Researcher: The target is the endoribonuclease YbeY from Chromohalobacter salexigens.

Target sequence: MTPDIDRQVALETATELLPTQADLEAWVGAVLARHPDTDRHELSVRFVTADESQALNRDYRGKDKPTNVLSFPFEAPPGLPLALLGDLAICHAVVVDEAAEQGKPLAHHYAHMVIHGTLHLLGYDHIDDREAEEMEALERELLAHFAIGDPYAE

Starting minibinder: MIVFEFKGYMFTMRIFKSKKSKDFYVAVVLPKKFYDDDDDDDDDDDEDLEELLEEVLEYAKEVTEDYLEKNENNGDPDNIHFYKQKFNQ

Computed backbone of the complex, before any changes:
């Protein structure tokens, strides 16, 4: 299924390192290919500053700091078609810092962030060990499709 | 997604269309402050919060109308339906 992605760049500088529209379509598309039962294929991906990430994280999650990805799942009003997954707000500065700290290519870390966020929009959770193992196993499989290593390996 | 700030709080919302009509739908995602109510007691915060929520929704209408005016060639704002959504992540 081809995703319909509204790519939003809320950054003024260093935008050449961001995932392209094609990158996002490939990564989200791989997630959706593993979920053929859903017709939900519309989302926005917003690349935000650390200040915007911090403000969103503070007000929505009670954590006054920037974070790598915030997921805003869509809840359809009764009786409307469910084509919309929701929105992702991705903090470029945090993703860059994490990729450098972990010694991985930025593009690989972005692929993980987008896949991870999209799985959250589909209702996957990372709270207990069983859910975490199921979600992480799927993330490994999807990333392997793109020749990207296991982000959870030690 | 549309992000706006109102009285020091950040909000996100999204505009979408029904395939069956020209109507626009707007989902405003409410931060936890607007529904993180302990059952403790009768602090007046509940009434102040309802007033703030009404003001936020009125502001969201202004943001939506401005967005649609700038981005739609033939939009009719008379048919915009607003929904509140709790943040569930």
């Amino acid at each position: 299924m081809t995703p319909d992605i509204d790519r939003q760049v809320a950054l003024e500088t260093a935008t050449e390192l961001l995932p392209t529209q094609a990158d996002l379509e490939a990564w989200v598309g791989a997630v959706l290919a593993r979920h053929p039962d859903t017709d939900r294929h519309e989302l926005s991906v917003r690349f935000v500053t650390a200040d915007e990430s911090q403000a969103l994280n503070r007000d929505y999650r009670g954590k006054d700091k920037p974070t790598n990805v915030l997921s805003f799942p869509f809840e359809a009003p009764p009786g409307l078609p469910l084509a919309l997954l929701g929105d992702l707000a991705i903090c470029h500065a945090v993703v860059v810092d994490e990729a450098a700290e972990q010694g991985k290519p930025l593009a690989h870390h972005y692929a993980h962030m987008v896949i991870h966020g999209t799985l959250h929009l589909l209702g996957y959770d990372h709270i207990d060990d069983r859910e975490a193992e199921e979600m992480e196993a799927l993330e490994r499989e999807l990333l392997a499709h793109f020749a990207i290593g296991d982000p959870y390996a030690e | 997604m549309i992000v706006f700030e109102f009285k020091g709080y950040m909000f996100t919302m999204r505009i979408f269309k029904s395939k069956k009509s020209k109507d626009f739908y707007v989902a405003v995602v409410l931060p936890k402050k607007f529904y993180d109510d302990d059952d403790d007691d009768d602090d007046d915060d509940d009434e102040d919060l309802e007033e703030l929520l009404e003001e936020v929704l009125e502001y969201a209408k202004e943001v939506t109308e401005d967005y649609l005016e700038k981005n739609e060639n033939n939009g009719d704002p008379d048919n915009i339906h607003f929904y509140k959504q709790k943040f569930n992540q």

Modeller: All structures and binding effects here are predicted by computation, not measured.

Researcher: The first variant has A27F and V29Q. Binder Ala27 grazes the target's Phe74, while Val29 packs against target Tyr60 and makes a backbone hydrogen bond to it. Is predicted affinity left intact?

Modeller: Yes, it is about the same, so the starting design stays. Phe27 reaches the target's Phe74, Pro77 and Leu82, and Gln29 bonds to its Pro73 backbone. Binder Gln85 and Asn88 lose contacts, which may offset those gains.

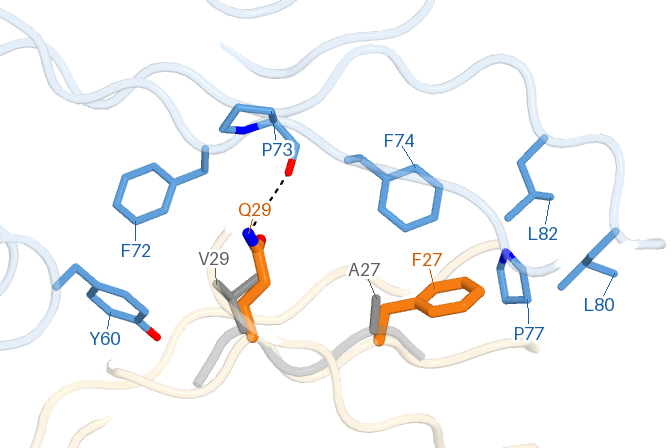
V29Q and A27F near target Tyr60, Pro73 and Phe74, with old side chains gray, new ones orange and target residues blue. Throughout, dashed lines are the polar contacts of just the one model drawn; a bond that most other predictions lack is treated as absent in the text.

Researcher: Binder Gly8 skims the target's Arg58 and Asp59, and Asn88 hydrogen-bonds to its Glu75. Do G8L and N88Y weaken the modelled interaction?

Modeller: Yes, severely, and no reliable binding arrangement emerges. Leucine might strain a loop that needs glycine's flexibility, or tyrosine might crowd the interface.

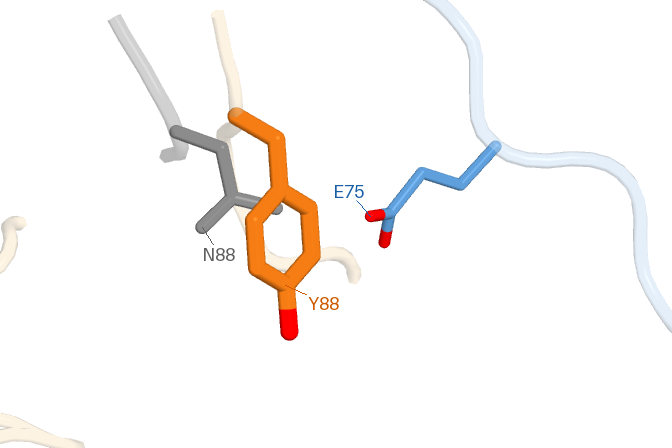
N88Y near target Glu75, with the variant laid onto the earlier design's pose.

Researcher: Binder Met1 packs on the target's Arg46, Phe72, Asp87 and Ala89. Arg14 forms a salt bridge with target Asp87, and binder Phe87 rests on target Tyr60, Arg61 and Phe72. With M1A, R14Y and F87L, would predicted binding get stronger?

Modeller: No, it would weaken greatly, with no dependable placement. Interface packing and a charge pair are disturbed together, so no single substitution can be blamed.

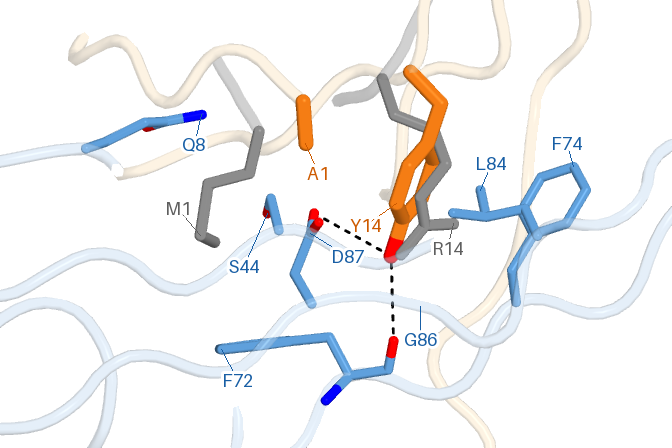
R14Y and M1A near target Gln8, Ser44, Phe72 and Asp87.

Researcher: Would Y9K, R14Q and N88S count as affinity-maturing in the predictions? Binder Tyr9 brushes target Asp59, while Arg14 and Asn88 engage target Asp87 and Glu75.

Modeller: No, predicted affinity erodes sharply, and the binder again finds no convincing position. That leaves no new contacts to explain why.

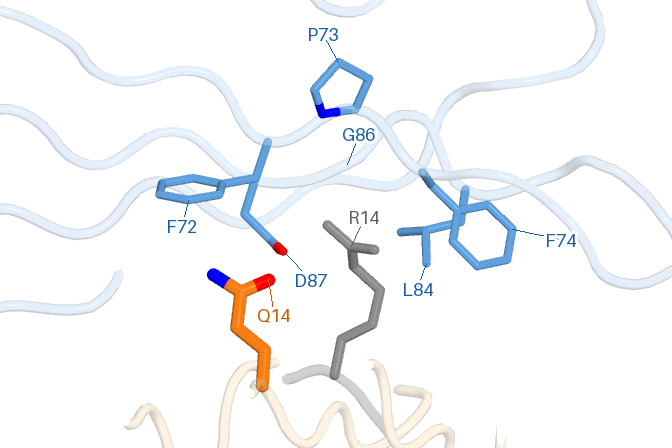
R14Q near target Phe72, Phe74 and Asp87, with the variant laid onto the earlier design's pose.

Researcher: Binder Arg14 also bonds to the target's Phe72 backbone, and Gln89 lies loosely by its Arg61 and Ser71. Does R14Q with Q89N leave predicted affinity intact?

Modeller: Yes, with no real gain, so neither is kept. Gln14 retains the backbone bond and hydrogen-bonds to target Asp87. The salt bridge seems dispensable, so the previous failure probably involves Y9K, N88S or the combination.

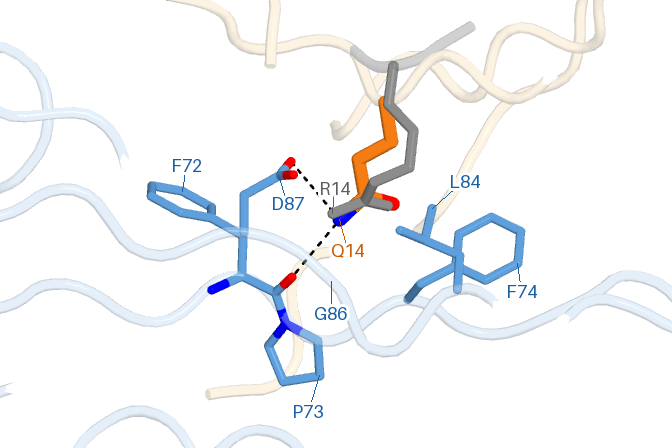
R14Q near target Phe72, Phe74 and Asp87.

Researcher: Next are T12V, R14G and F87Y. Binder Thr12 and Phe87 both pack on the target's Tyr60 and Phe72, and Arg14 pairs with its Asp87. Does the modelled interaction weaken?

Modeller: No, it tightens, making this the best design so far, with all three carried forward. Val12 keeps threonine's contacts, Tyr87 adds a hydrogen bond to the target's Ser71 backbone, and Gly14 hardly touches the target. Binder Met10 gains packing on target Leu56 and Asp59. Nonpolar valine plausibly suits the aromatic patch, and tyrosine offers a hydroxyl without sacrificing the ring, but credit cannot be divided.

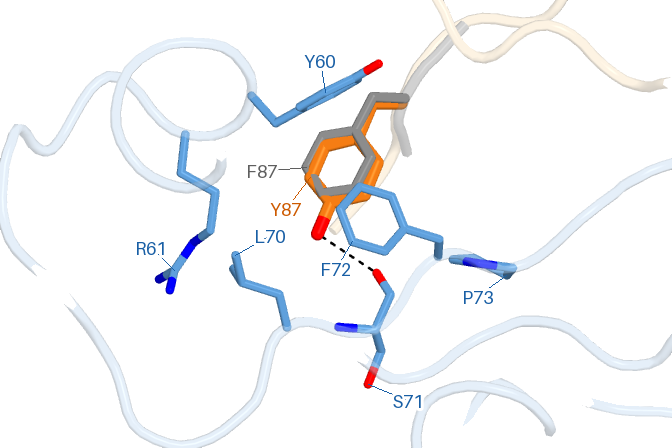
F87Y near target Tyr60, Ser71 and Phe72.

Researcher: Binder Met1 makes backbone hydrogen bonds to target Gln8 and Ser44 besides its packing, and Asn88 now only grazes target Glu75. Would M1L and N88D strengthen predicted binding?

Modeller: No, it would weaken instead. Leu1 keeps the backbone bonds but loses target Phe72 and Ala89, and Asp88 makes no lasting contact. Branched leucine may lack methionine's reach, or aspartate may be repelled by the target's Glu75.

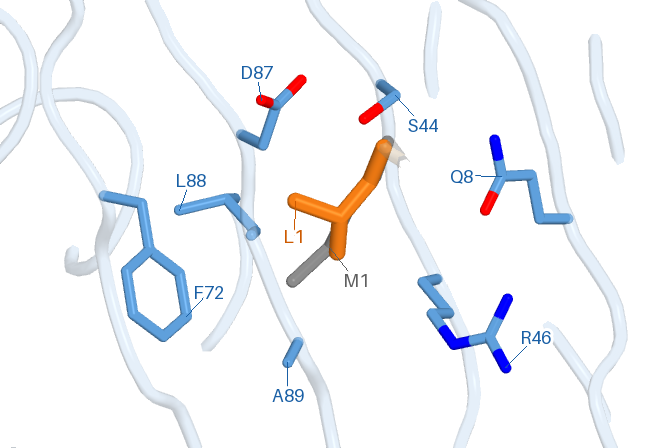
M1L near target Arg46, Phe72, Asp87 and Ala89.

Researcher: Binder Tyr9 brushes target Asp59, Ala27 and Gln85 pack on target Phe74, and Gln85 bonds to the backbone of target Pro73 and Glu75. Are Y9R, A27I and Q85E predicted to mature affinity?

Modeller: No, it stays flat, and they are dropped. Arg9 remains peripheral and Ile27 still meets target Phe74. Glu85 keeps the bond to target Glu75 but loses the one to Pro73, perhaps because it lacks glutamine's amide donor.

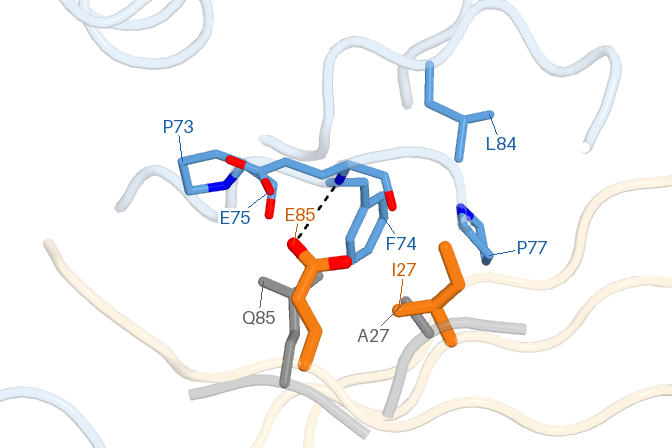
Q85E and A27I near target Pro73, Phe74 and Glu75.

Researcher: Binder Leu30 scarcely meets target Tyr60, while Tyr87 packs on target Tyr60 and Phe72 and bonds to Ser71. Does predicted affinity survive L30Y and Y87E?

Modeller: No, it drops steeply. Tyr30 stays marginal, and Glu87 holds no stable contact. Replacing a ring with a charge against an aromatic patch is the likely cause, though Tyr30 could contribute.

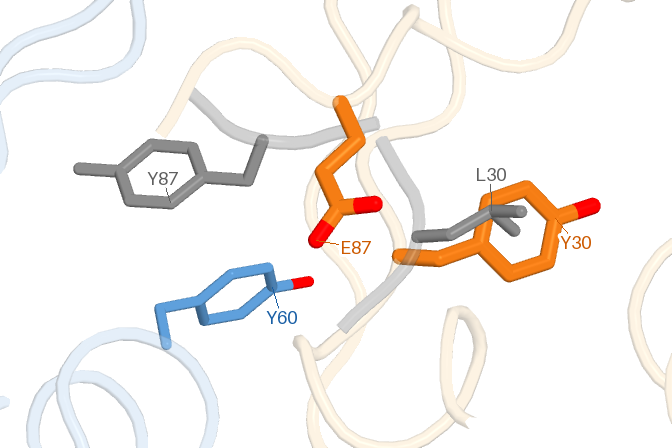
Y87E and L30Y near target Tyr60, with the old binder laid onto the new pose.

Researcher: Binder Phe16 packs on the target's Leu80, Leu82 and Leu84, while binder Glu72 has no regular partner there. Do F16A and E72Y weaken the modelled interaction?

Modeller: No, it tightens, and both enter the best design so far. Ala16 touches target Phe74, Leu82 and Leu84. Binder Tyr25 gains target Leu82 and Tyr83 gains Phe74, although Val29 and Gln85 lose that ring. The smaller side chain may let this hydrophobic target loop settle differently. Binder Tyr72 stays off the interface, but an indirect effect is possible.

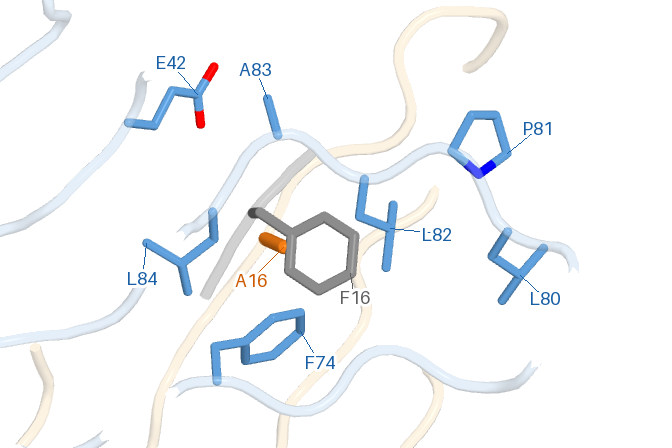
F16A near target Phe74, Leu80, Leu82 and Leu84.

Researcher: Binder Lys32 skims target Asp59 and Tyr60, and Lys61 has no consistent contact. Tyr83 packs on target Phe74 and Pro77 and bonds to the Glu75 backbone. Would K32R, K61E and Y83R strengthen predicted binding?

Modeller: No, it would stay about the same. Arg83 retains only target Pro77, while Arg32 and Glu61 contribute little contact. The tyrosine's other interactions appear nonessential.

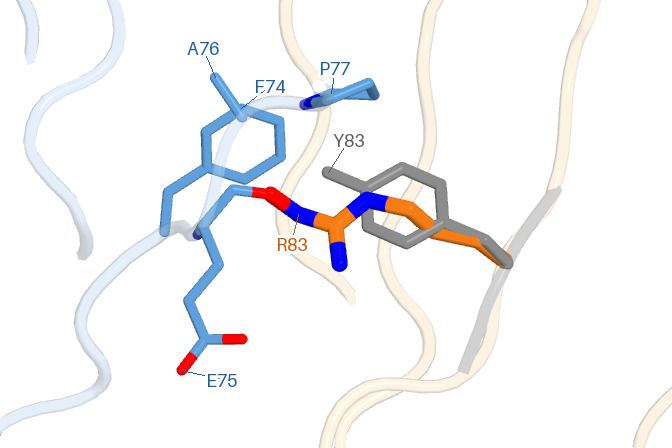
Y83R near target Phe74, Glu75 and Pro77.

Researcher: From the same best design, do just K32R and Y83R, replacing that peripheral lysine and the tyrosine on target Phe74 and Pro77, mature predicted affinity?

Modeller: No, it stays flat. Arg83 now packs on target Glu75 and Pro77 and preserves the backbone bond. Its long chain may stand in for some of the ring's packing.

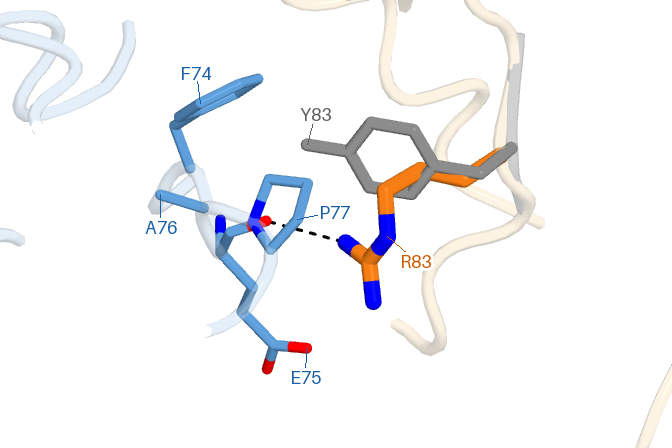
Y83R beside target residues Phe74 through Pro77.

Researcher: Binder Gly75 sits in a loop without persistent target contact. Does G75A, together with K32R and Y83R, leave predicted affinity intact?

Modeller: Yes, it is essentially unchanged. Ala75 stays clear of the target, and Arg83 holds only target Pro77. Arginine's backbone bond comes and goes across these variants, suggesting it matters little.

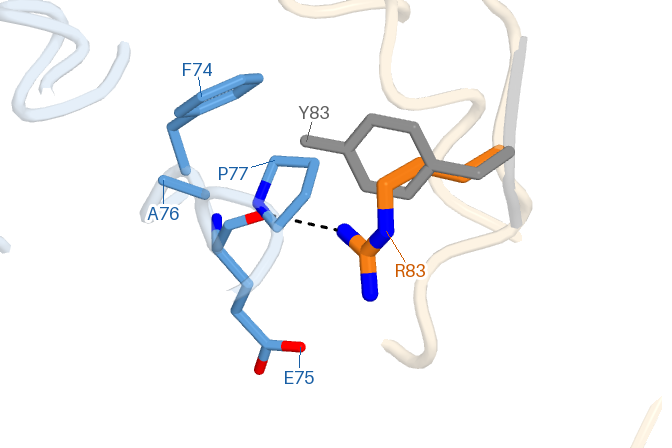
Y83R with target Phe74, Glu75, Ala76 and Pro77.

Researcher: Binder Lys17 grazes target Leu82, Lys32 skims target Asp59 and Tyr60, and Tyr83 lies on target Phe74 and Pro77. Do K17R, K32Q and Y83W weaken the modelled interaction?

Modeller: No, it is essentially unaffected. Trp83 keeps tyrosine's contacts and adds target Ala76, while Arg17 and Gln32 remain marginal. Position 83 seems to accept varied large side chains without rewarding extra surface.

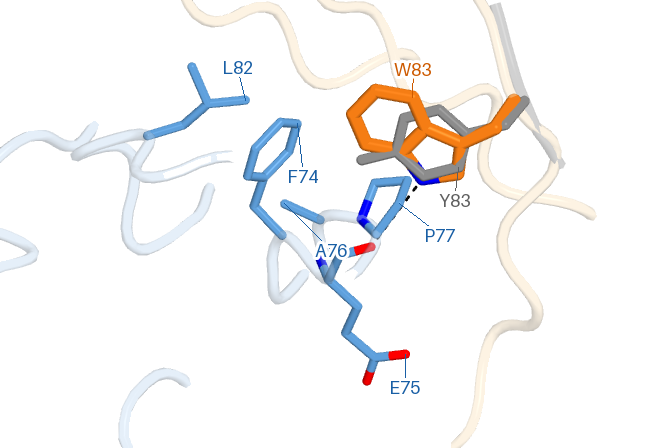
Y83W near target Phe74, Ala76, Pro77 and Leu82.

Researcher: Binder Gln89 now packs on target Pro73, and Tyr83 on target Phe74 and Pro77. Would Y83R with Q89N strengthen predicted binding?

Modeller: No, it would hold about level. Arg83 meets target Glu75 and Pro77, and Asn89 trades its packing for a bond to the target's Ser71 backbone, apparently an even exchange.

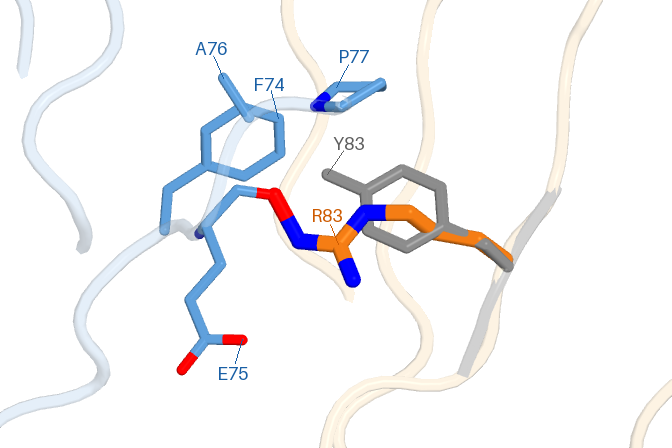
Y83R next to target Phe74, Glu75 and Pro77.

Researcher: Which design is best overall?

Modeller: The one carrying T12V, R14G, F16A, E72Y and F87Y. It is predicted to bind better than the start, with a confidently modelled interface.

Final sequence: MIVFEFKGYMFVMGIAKSKKSKDFYVAVVLPKKFYDDDDDDDDDDDEDLEELLEEVLEYAKEVTEDYLEKNYNNGDPDNIHFYKQKYNQ

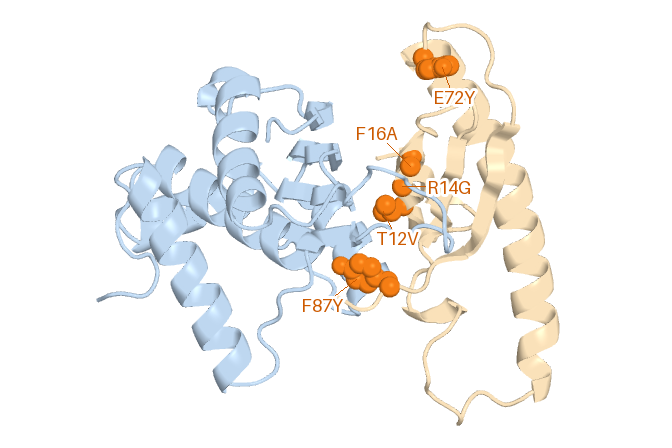
The whole final complex, with the target pale blue, the binder pale orange and side chains that differ from the start as orange spheres.

Researcher: What does this target want from a binder?

Modeller: The predictions favor nonpolar packing supported by hydrogen bonds to backbone. The target's Tyr60 and Phe72 are covered by binder Val12 and an aromatic ring at 87, where tyrosine also bonds to target Ser71. Binder Met10 and Val29 add packing and backbone bonds at target Asp59 and Tyr60, and flexible Met1 reaches target Arg46 and Phe72.

Along the target loop from Phe74 to Leu84, the favored design pairs small residues at binder positions 14 and 16 with Tyr25, a large side chain at 83 and polar Gln85. A salt bridge to target Asp87 appears unnecessary.

The predictions argue against glutamate at binder position 87 and for caution in replacing Met1 or Asn88. All of these lessons come from combined substitutions, so individual roles remain inferences.